# Changing a minibinder against a Verrucomicrobiota response regulatory protein

The target is a response regulatory domain-containing protein from Verrucomicrobiota.

Target sequence: MTKPLALVFYENLLPGSQIINRLTDLNYRVLSFHDSYLIEDQAEREKPLVVIADLTSRKTDVCAAIKKLKENPATQHVPVLAFTSQKNVELQTAAREAGATLVASDTVILDQLPQLLEQALHLD

Starting binder: MSEKERLLRELRRVEEKMIELAYPGGDPEEFSEEYAEEFPEEYEVWRAYRLQYRRIRRFIRAEERRERRQ

All structures and binding outcomes here are computed predictions, not measurements.

## Variant 1

Q: Does changing the binder's glutamate 10 to aspartate improve recognition of the target?

A: No, predicted recognition worsens sharply, so the starting binder remains the working design. Glu10, in the first helix, rests against the target's Lys47 and His77 and hydrogen-bonds to the latter. Aspartate keeps the charge but may be too short to reach, and the model finds no reliable placement for the variant.

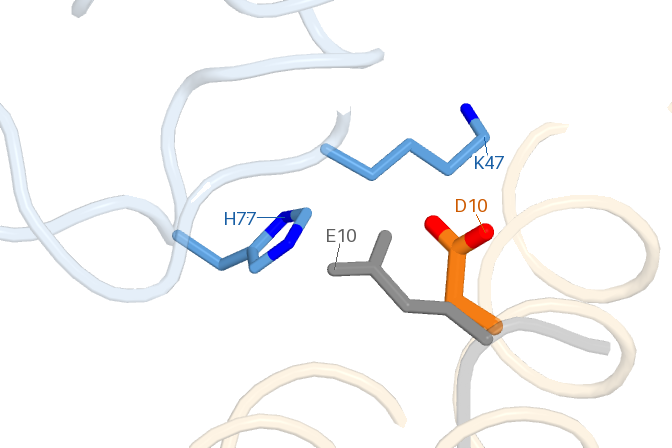
Glutamate 10 (old side chain, gray) to aspartate (new, orange), with the target's Lys47 and His77 in blue. Each close-up shows one of several predicted models, with close polar atoms joined by dashes; only those that persist from model to model count as bonds in the text.

## Variant 2

Q: Does binding rise after changing glutamate 37 to arginine?

A: Yes, predicted binding rises, and this becomes the working design. Neither side chain at this second-helix position holds a lasting contact with the target, so the contacts do not explain the gain.

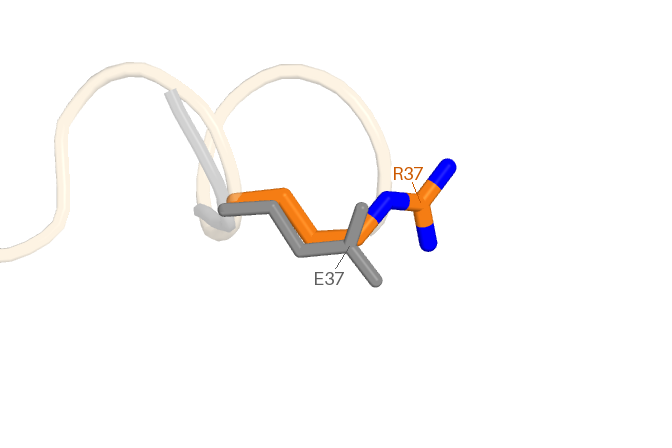
Glutamate 37 to arginine, with no target residue close enough to draw.

## Variant 3

Q: Is changing glutamate 41 to arginine and arginine 55 to tyrosine enhancing, neutral or detrimental for affinity?

A: Strongly detrimental, by prediction. Both sit in the third helix. Glu41 only grazes the target's Met1 and Asn27, while Arg55 lies against its Pro79 and Leu121 and hydrogen-bonds to the backbone of His77, Ala120 and Leu123. Tyrosine is unlikely to reproduce that network, though either change could explain why the variant cannot be placed with confidence.

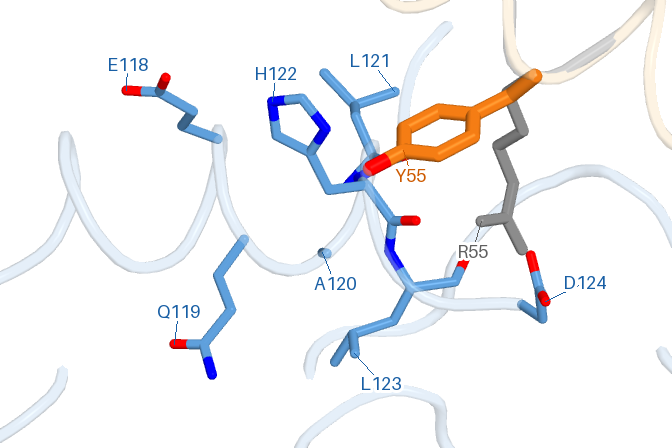
Arginine 55 to tyrosine, overlaid on the earlier pose, near target residues Glu118 through Asp124.

## Variant 4

Q: Is changing leucine 21 to isoleucine, glutamate 41 to asparagine, alanine 48 to proline and tyrosine 49 to phenylalanine an upgrade?

A: No, it is a large predicted downgrade, with no dependable docking. In the working design, Leu21 touches the target's Met1, and Tyr49 hydrogen-bonds to the backbone of its Thr2 and Lys3. Phenylalanine lacks the hydroxyl for such bonds, and proline may distort the third helix, but the effects cannot be separated.

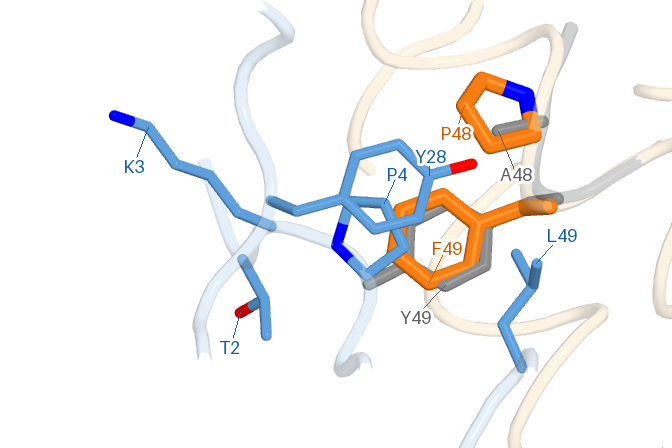
Tyrosine 49 to phenylalanine and alanine 48 to proline, overlaid on the earlier pose, near the target's Thr2, Lys3, Pro4 and Tyr28.

## Variant 5

Q: True or false: changing glutamate 42 to threonine would outperform the working design.

A: False, it is predicted to underperform badly. Glu42 lies against the target's Met1, and the shorter threonine loses that contact. The binder's Leu21 and Val45 also let go of Met1, and Glu10 loses its hydrogen bond to the target's His77. Glutamate's length may help hold the start of the target chain in place.

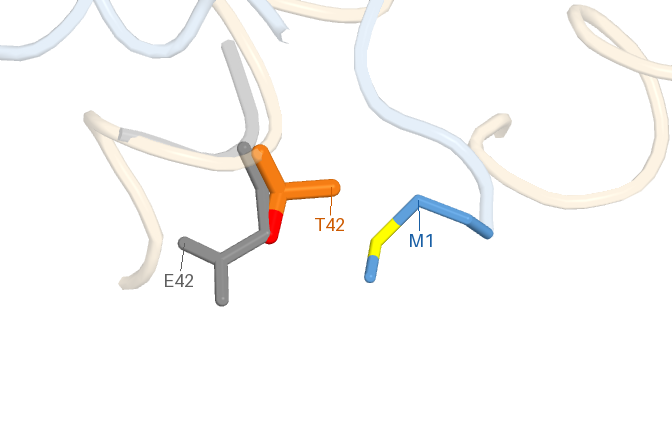
Glutamate 42 to threonine, beside the target's Met1.

## Variant 6

Q: Does changing glutamate 3 to glutamine, glutamine 52 to threonine, arginine 55 to isoleucine and arginine 58 to lysine improve recognition?

A: No, predicted recognition is far worse, and the binder's position becomes uncertain. Glu3 and Gln52 had touched the target's Pro73 and Leu49, respectively. Arg58 had bonded to the backbone of its Leu121 and His122 and formed a salt bridge with Asp124. Replacing both arginines plausibly undermines that region, since lysine offers fewer hydrogen bonds and isoleucine's side chain none.

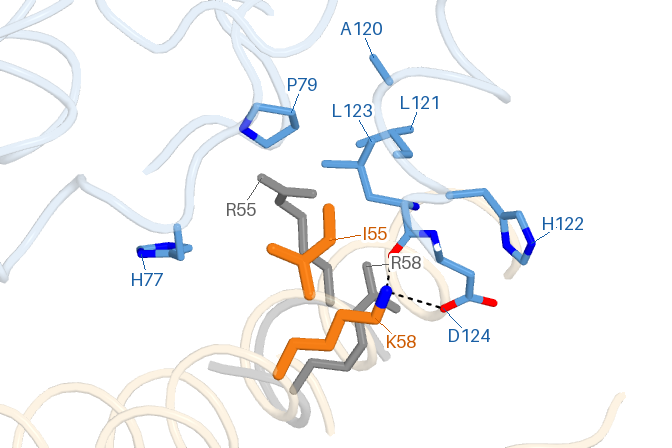
Arginine 55 to isoleucine and arginine 58 to lysine, near the target's His77, Pro79 and Ala120 through Asp124.

## Variant 7

Q: Does binding rise after changing glutamate 3 to aspartate, arginine 47 to glutamine, leucine 51 to lysine and arginine 55 to lysine?

A: No, predicted binding falls steeply, and no trustworthy arrangement emerges. Glutamine cannot keep Arg47's salt bridge to the target's Glu118, and lysine puts a charge where Leu51 met the target's greasy Leu121. With Arg55 also replaced, there are several possible causes.

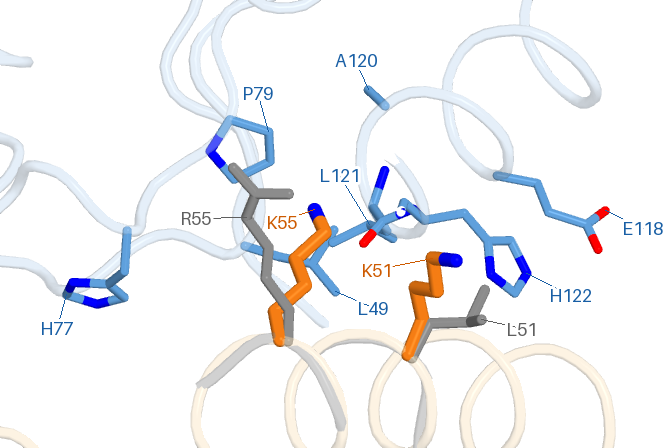
Arginine 55 and leucine 51 each to lysine, overlaid on the earlier pose, near the target's His77, Glu118 and Leu121.

## Variant 8

Q: How would you classify changing arginine 6 to phenylalanine and arginine 58 to alanine: enhancing, neutral or detrimental?

A: Highly detrimental to predicted affinity, leaving the docking unresolved. Arg6 only brushes the target's Ala74, whereas Arg58 makes backbone hydrogen bonds and the salt bridge to its Asp124. Alanine can do neither, making it the likelier, though unproven, cause.

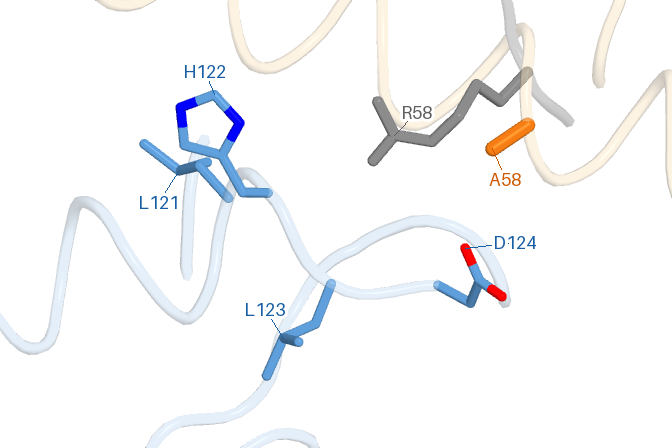
Arginine 58 to alanine, near the target's Leu121 through Asp124.

## Variant 9

Q: Is changing leucine 7 to methionine, arginine 47 to glutamate, tyrosine 49 to phenylalanine and phenylalanine 59 to methionine an upgrade?

A: No, the model predicts a major downgrade. The binder sits differently, and none of the new side chains keeps a stable contact. Leu7 and Phe59 had both leaned on the target's His77. Repulsion between the new Glu47 and the target's Glu118 may contribute, as may the loss of Tyr49's hydroxyl.

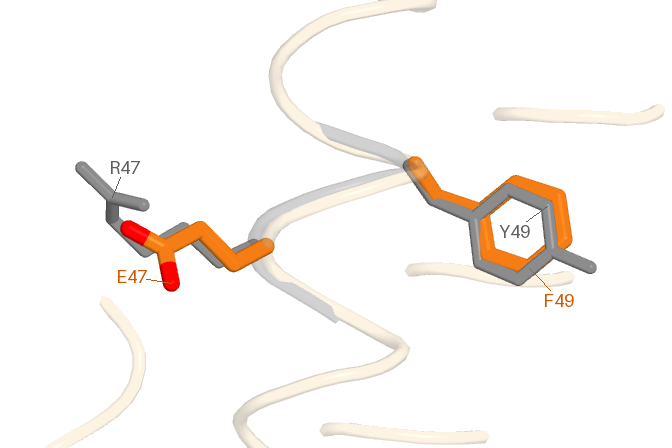
Tyrosine 49 to phenylalanine and arginine 47 to glutamate, with the old binder overlaid on the new pose and no target residue within drawing range.

## Variant 10

Q: True or false: changing glutamate 3 to lysine and glutamate 20 to arginine would outperform the working design.

A: True, it is predicted to outperform it, and both changes carry forward. The binder's Lys3 keeps the contact with the target's Pro73 and reaches its Gln76, adding a hydrogen bond. Arg20 loses glutamate's faint touch on the target's Thr2. Elsewhere, the binder's Glu44 gains a hydrogen bond to the target's Asn27. Lysine's reach may help, but the pair shares the credit.

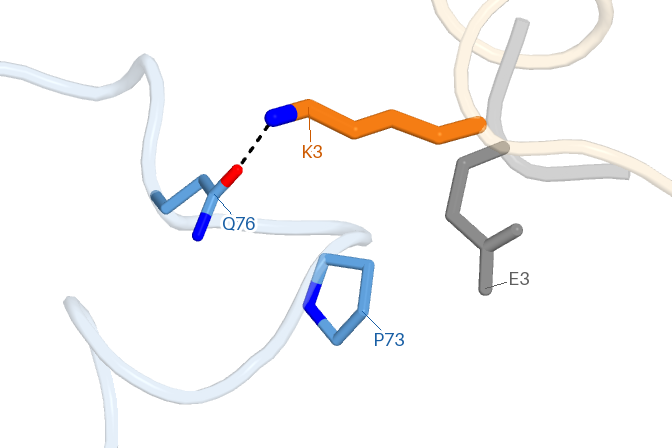
Glutamate 3 to lysine, beside the target's Pro73 and Gln76.

## Variant 11

Q: Does changing arginine 6 to histidine and glutamate 42 to alanine improve recognition?

A: No, predicted recognition drops greatly. The binder shifts, both positions lose touch with the target, and Glu10 no longer bonds to the target's His77. As with threonine, shortening Glu42 costs its contact with the target's Met1, although histidine may also play a part.

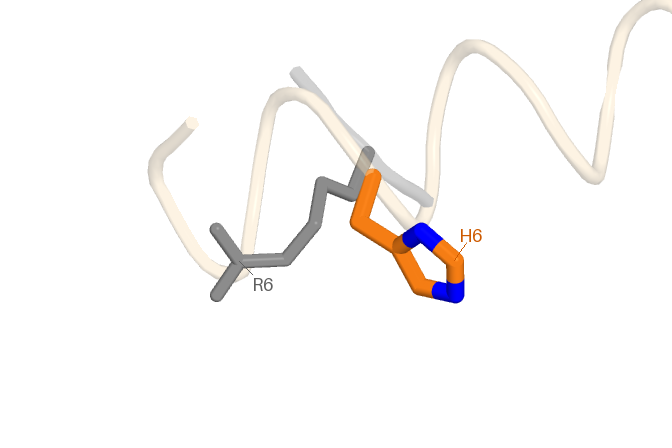
Arginine 6 to histidine, with the old binder overlaid on the new pose and no target residue near enough to show.

## Variant 12

Q: Does binding rise after changing alanine 22 to valine, alanine 48 to isoleucine, glutamine 52 to tyrosine and arginine 69 to alanine?

A: Yes, it rises in the prediction, and all four changes join the working design. Ile48 settles against the target's Pro4 and Tyr28, which alanine only skimmed. Tyr52 keeps the contact with the target's Leu49, extends to Leu121 and His77, and hydrogen-bonds to that histidine. These larger side chains probably fill the interface better, while positions 22 and 69 stay out of contact.

The binder's Glu41 also gains a salt bridge to the target's Lys3. Glu10 largely gives up its contacts, so they appear dispensable in this setting.

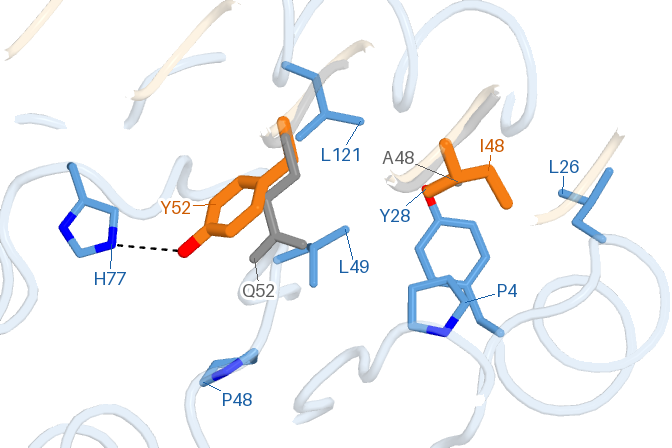
Glutamine 52 to tyrosine and alanine 48 to isoleucine, among the target's Pro4, Tyr28, Leu49, His77 and Leu121.

## Variant 13

Q: Is changing tyrosine 52 to serine enhancing, neutral or detrimental?

A: Severely detrimental to modelled affinity, with no convincing placement. Serine has a hydroxyl too, but is probably too small to carry it to the target's His77 or to cover its Leu49 and Leu121.

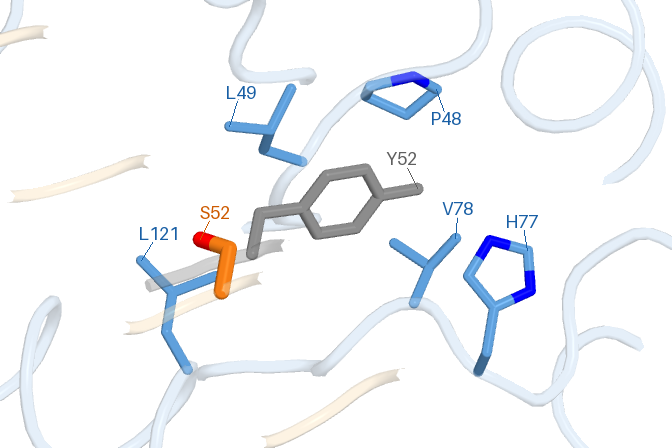
Tyrosine 52 to serine, overlaid on the earlier pose, near the target's Leu49, His77 and Leu121.

## Variant 14

Q: Is changing leucine 21 to methionine and leucine 51 to tyrosine an upgrade?

A: No, it is a steep predicted downgrade, and the model cannot settle on a complex. Leu21 had met the target's Met1, and Leu51 its Glu118 and Leu121. Tyrosine may be too bulky there, but neither change is tested alone.

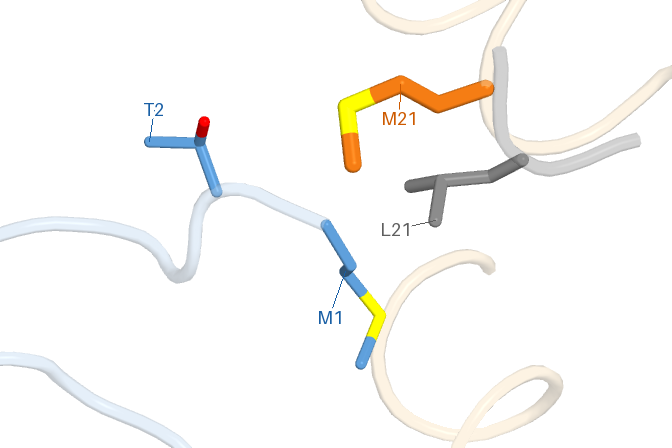
Leucine 21 to methionine, overlaid on the earlier pose, near the target's Met1 and Thr2.

## Variant 15

Q: True or false: changing arginine 6 to valine, glutamate 10 to tyrosine, glutamate 44 to leucine and valine 45 to proline would outperform the working design.

A: False, it is expected to fall far short. Val6 still touches the target's Ala74, Tyr10 bonds to that residue's backbone, and Leu44 reaches the target's Leu26. However, Pro45 loses valine's hold on the target's Met1 and Asn27, and the binder's Glu41 salt bridge and Arg13 backbone bond disappear. Proline may disturb the helix enough to outweigh the new contacts.

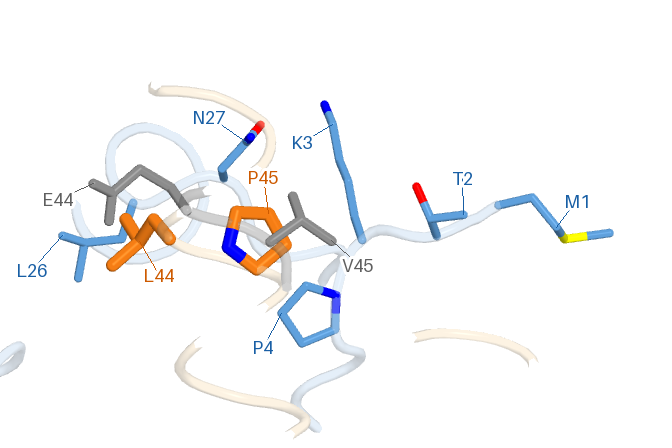
Valine 45 to proline and glutamate 44 to leucine, near the target's Met1 through Pro4, Leu26 and Asn27.

## Variant 16

Q: Does changing arginine 55 to alanine improve recognition?

A: No, computed recognition is much worse. Alanine merely grazes the target's Leu121, and the bonds to the backbone of His77, Ala120 and Leu123 vanish. This isolated change suggests that arginine's reach and hydrogen bonding outweigh any repulsion from the target's nearby Lys70.

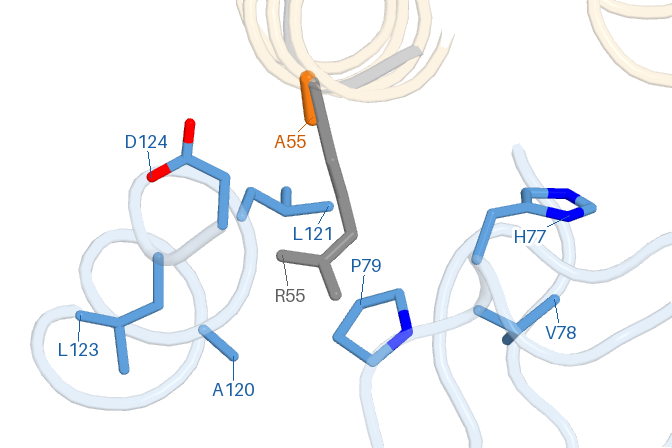
Arginine 55 to alanine, near the target's His77, Pro79, Ala120, Leu121 and Leu123.

## Variant 17

Q: Does binding rise after changing isoleucine 56 to valine?

A: No, predicted binding stays about flat, and the working design keeps isoleucine. Both side chains only brush the target's His77, so trimming one carbon probably costs little.

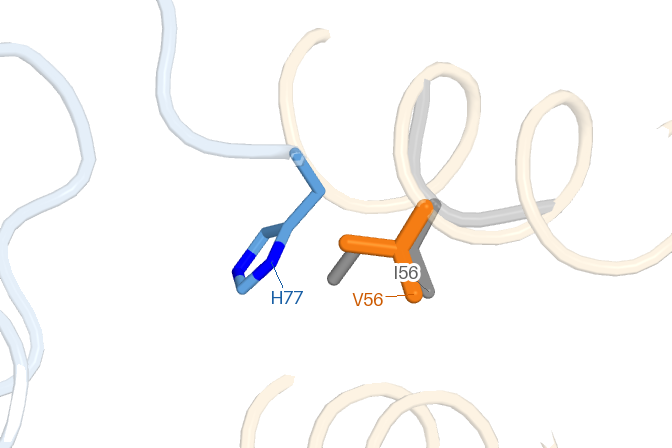
Isoleucine 56 to valine, beside the target's His77.

## Variant 18

Q: Is changing phenylalanine 59 to tyrosine enhancing, neutral or detrimental?

A: Roughly neutral for predicted affinity, so phenylalanine stays. Either ring rests against the target's His77, and the added hydroxyl makes no new bond to the target.

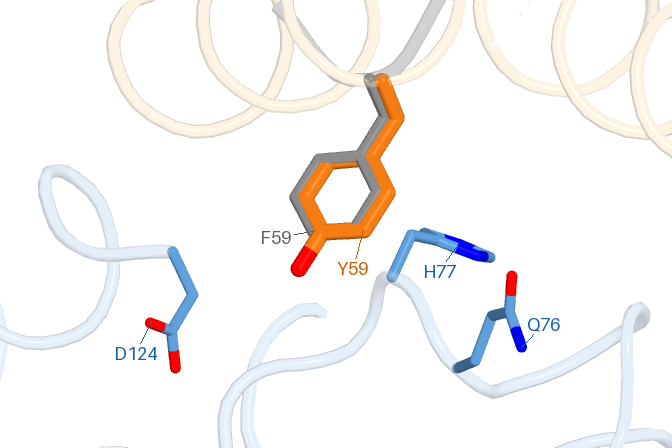
Phenylalanine 59 to tyrosine, near the target's Gln76, His77 and Asp124.

## Variant 19

Q: Is changing tyrosine 52 to phenylalanine an upgrade?

A: No, it is a large predicted downgrade, with no secure placement. Phenylalanine keeps the ring but cannot hydrogen-bond to the target's His77. Together with the serine result, this suggests that tyrosine's advantage needs both ring and hydroxyl.

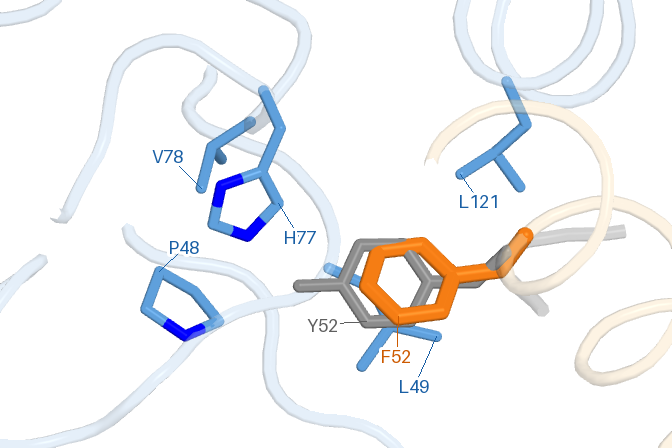
Tyrosine 52 to phenylalanine, overlaid on the earlier pose, near the target's Leu49, His77 and Leu121.

## What the target wants

The best design is variant 12, which also carries the changes from variants 2 and 10. It is predicted to bind far better than the start, with a confidently modelled interface.

Final binder: MSKKERLLRELRRVEEKMIRLVYPGGDPEEFSEEYAREFPEEYEVWRIYRLYYRRIRRFIRAEERRERAQ

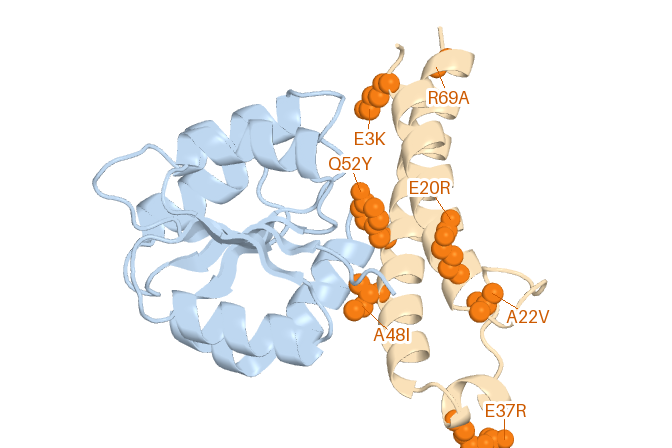
The final complex, with the target in pale blue, the binder in pale orange and side chains that differ from the start as orange spheres.

The predictions favor an interface carried mainly by the binder's third helix. Single changes support arginine at 55 for bonding to the target's backbone, tyrosine at 52 for covering its Leu49 and Leu121 while bonding to His77, and glutamate at 42 against its Met1.

Combined changes give weaker evidence for the rest. They favor hydrophobic Ile48 and Leu51, Tyr49 with its hydroxyl, and positively charged Arg47 and Arg58 opposite the target's Glu118 and Asp124. In the first helix, Lys3 suits the target's Gln76. Arg37 helps without an evident contact, while position 56 tolerates valine and 59 tolerates tyrosine.

The predictions argue against shortening positions 10, 42, 52 or 55, removing Tyr52's hydroxyl and, less certainly, putting proline in the third helix. Even chemically mild swaps can be costly where a side chain must reach a particular partner.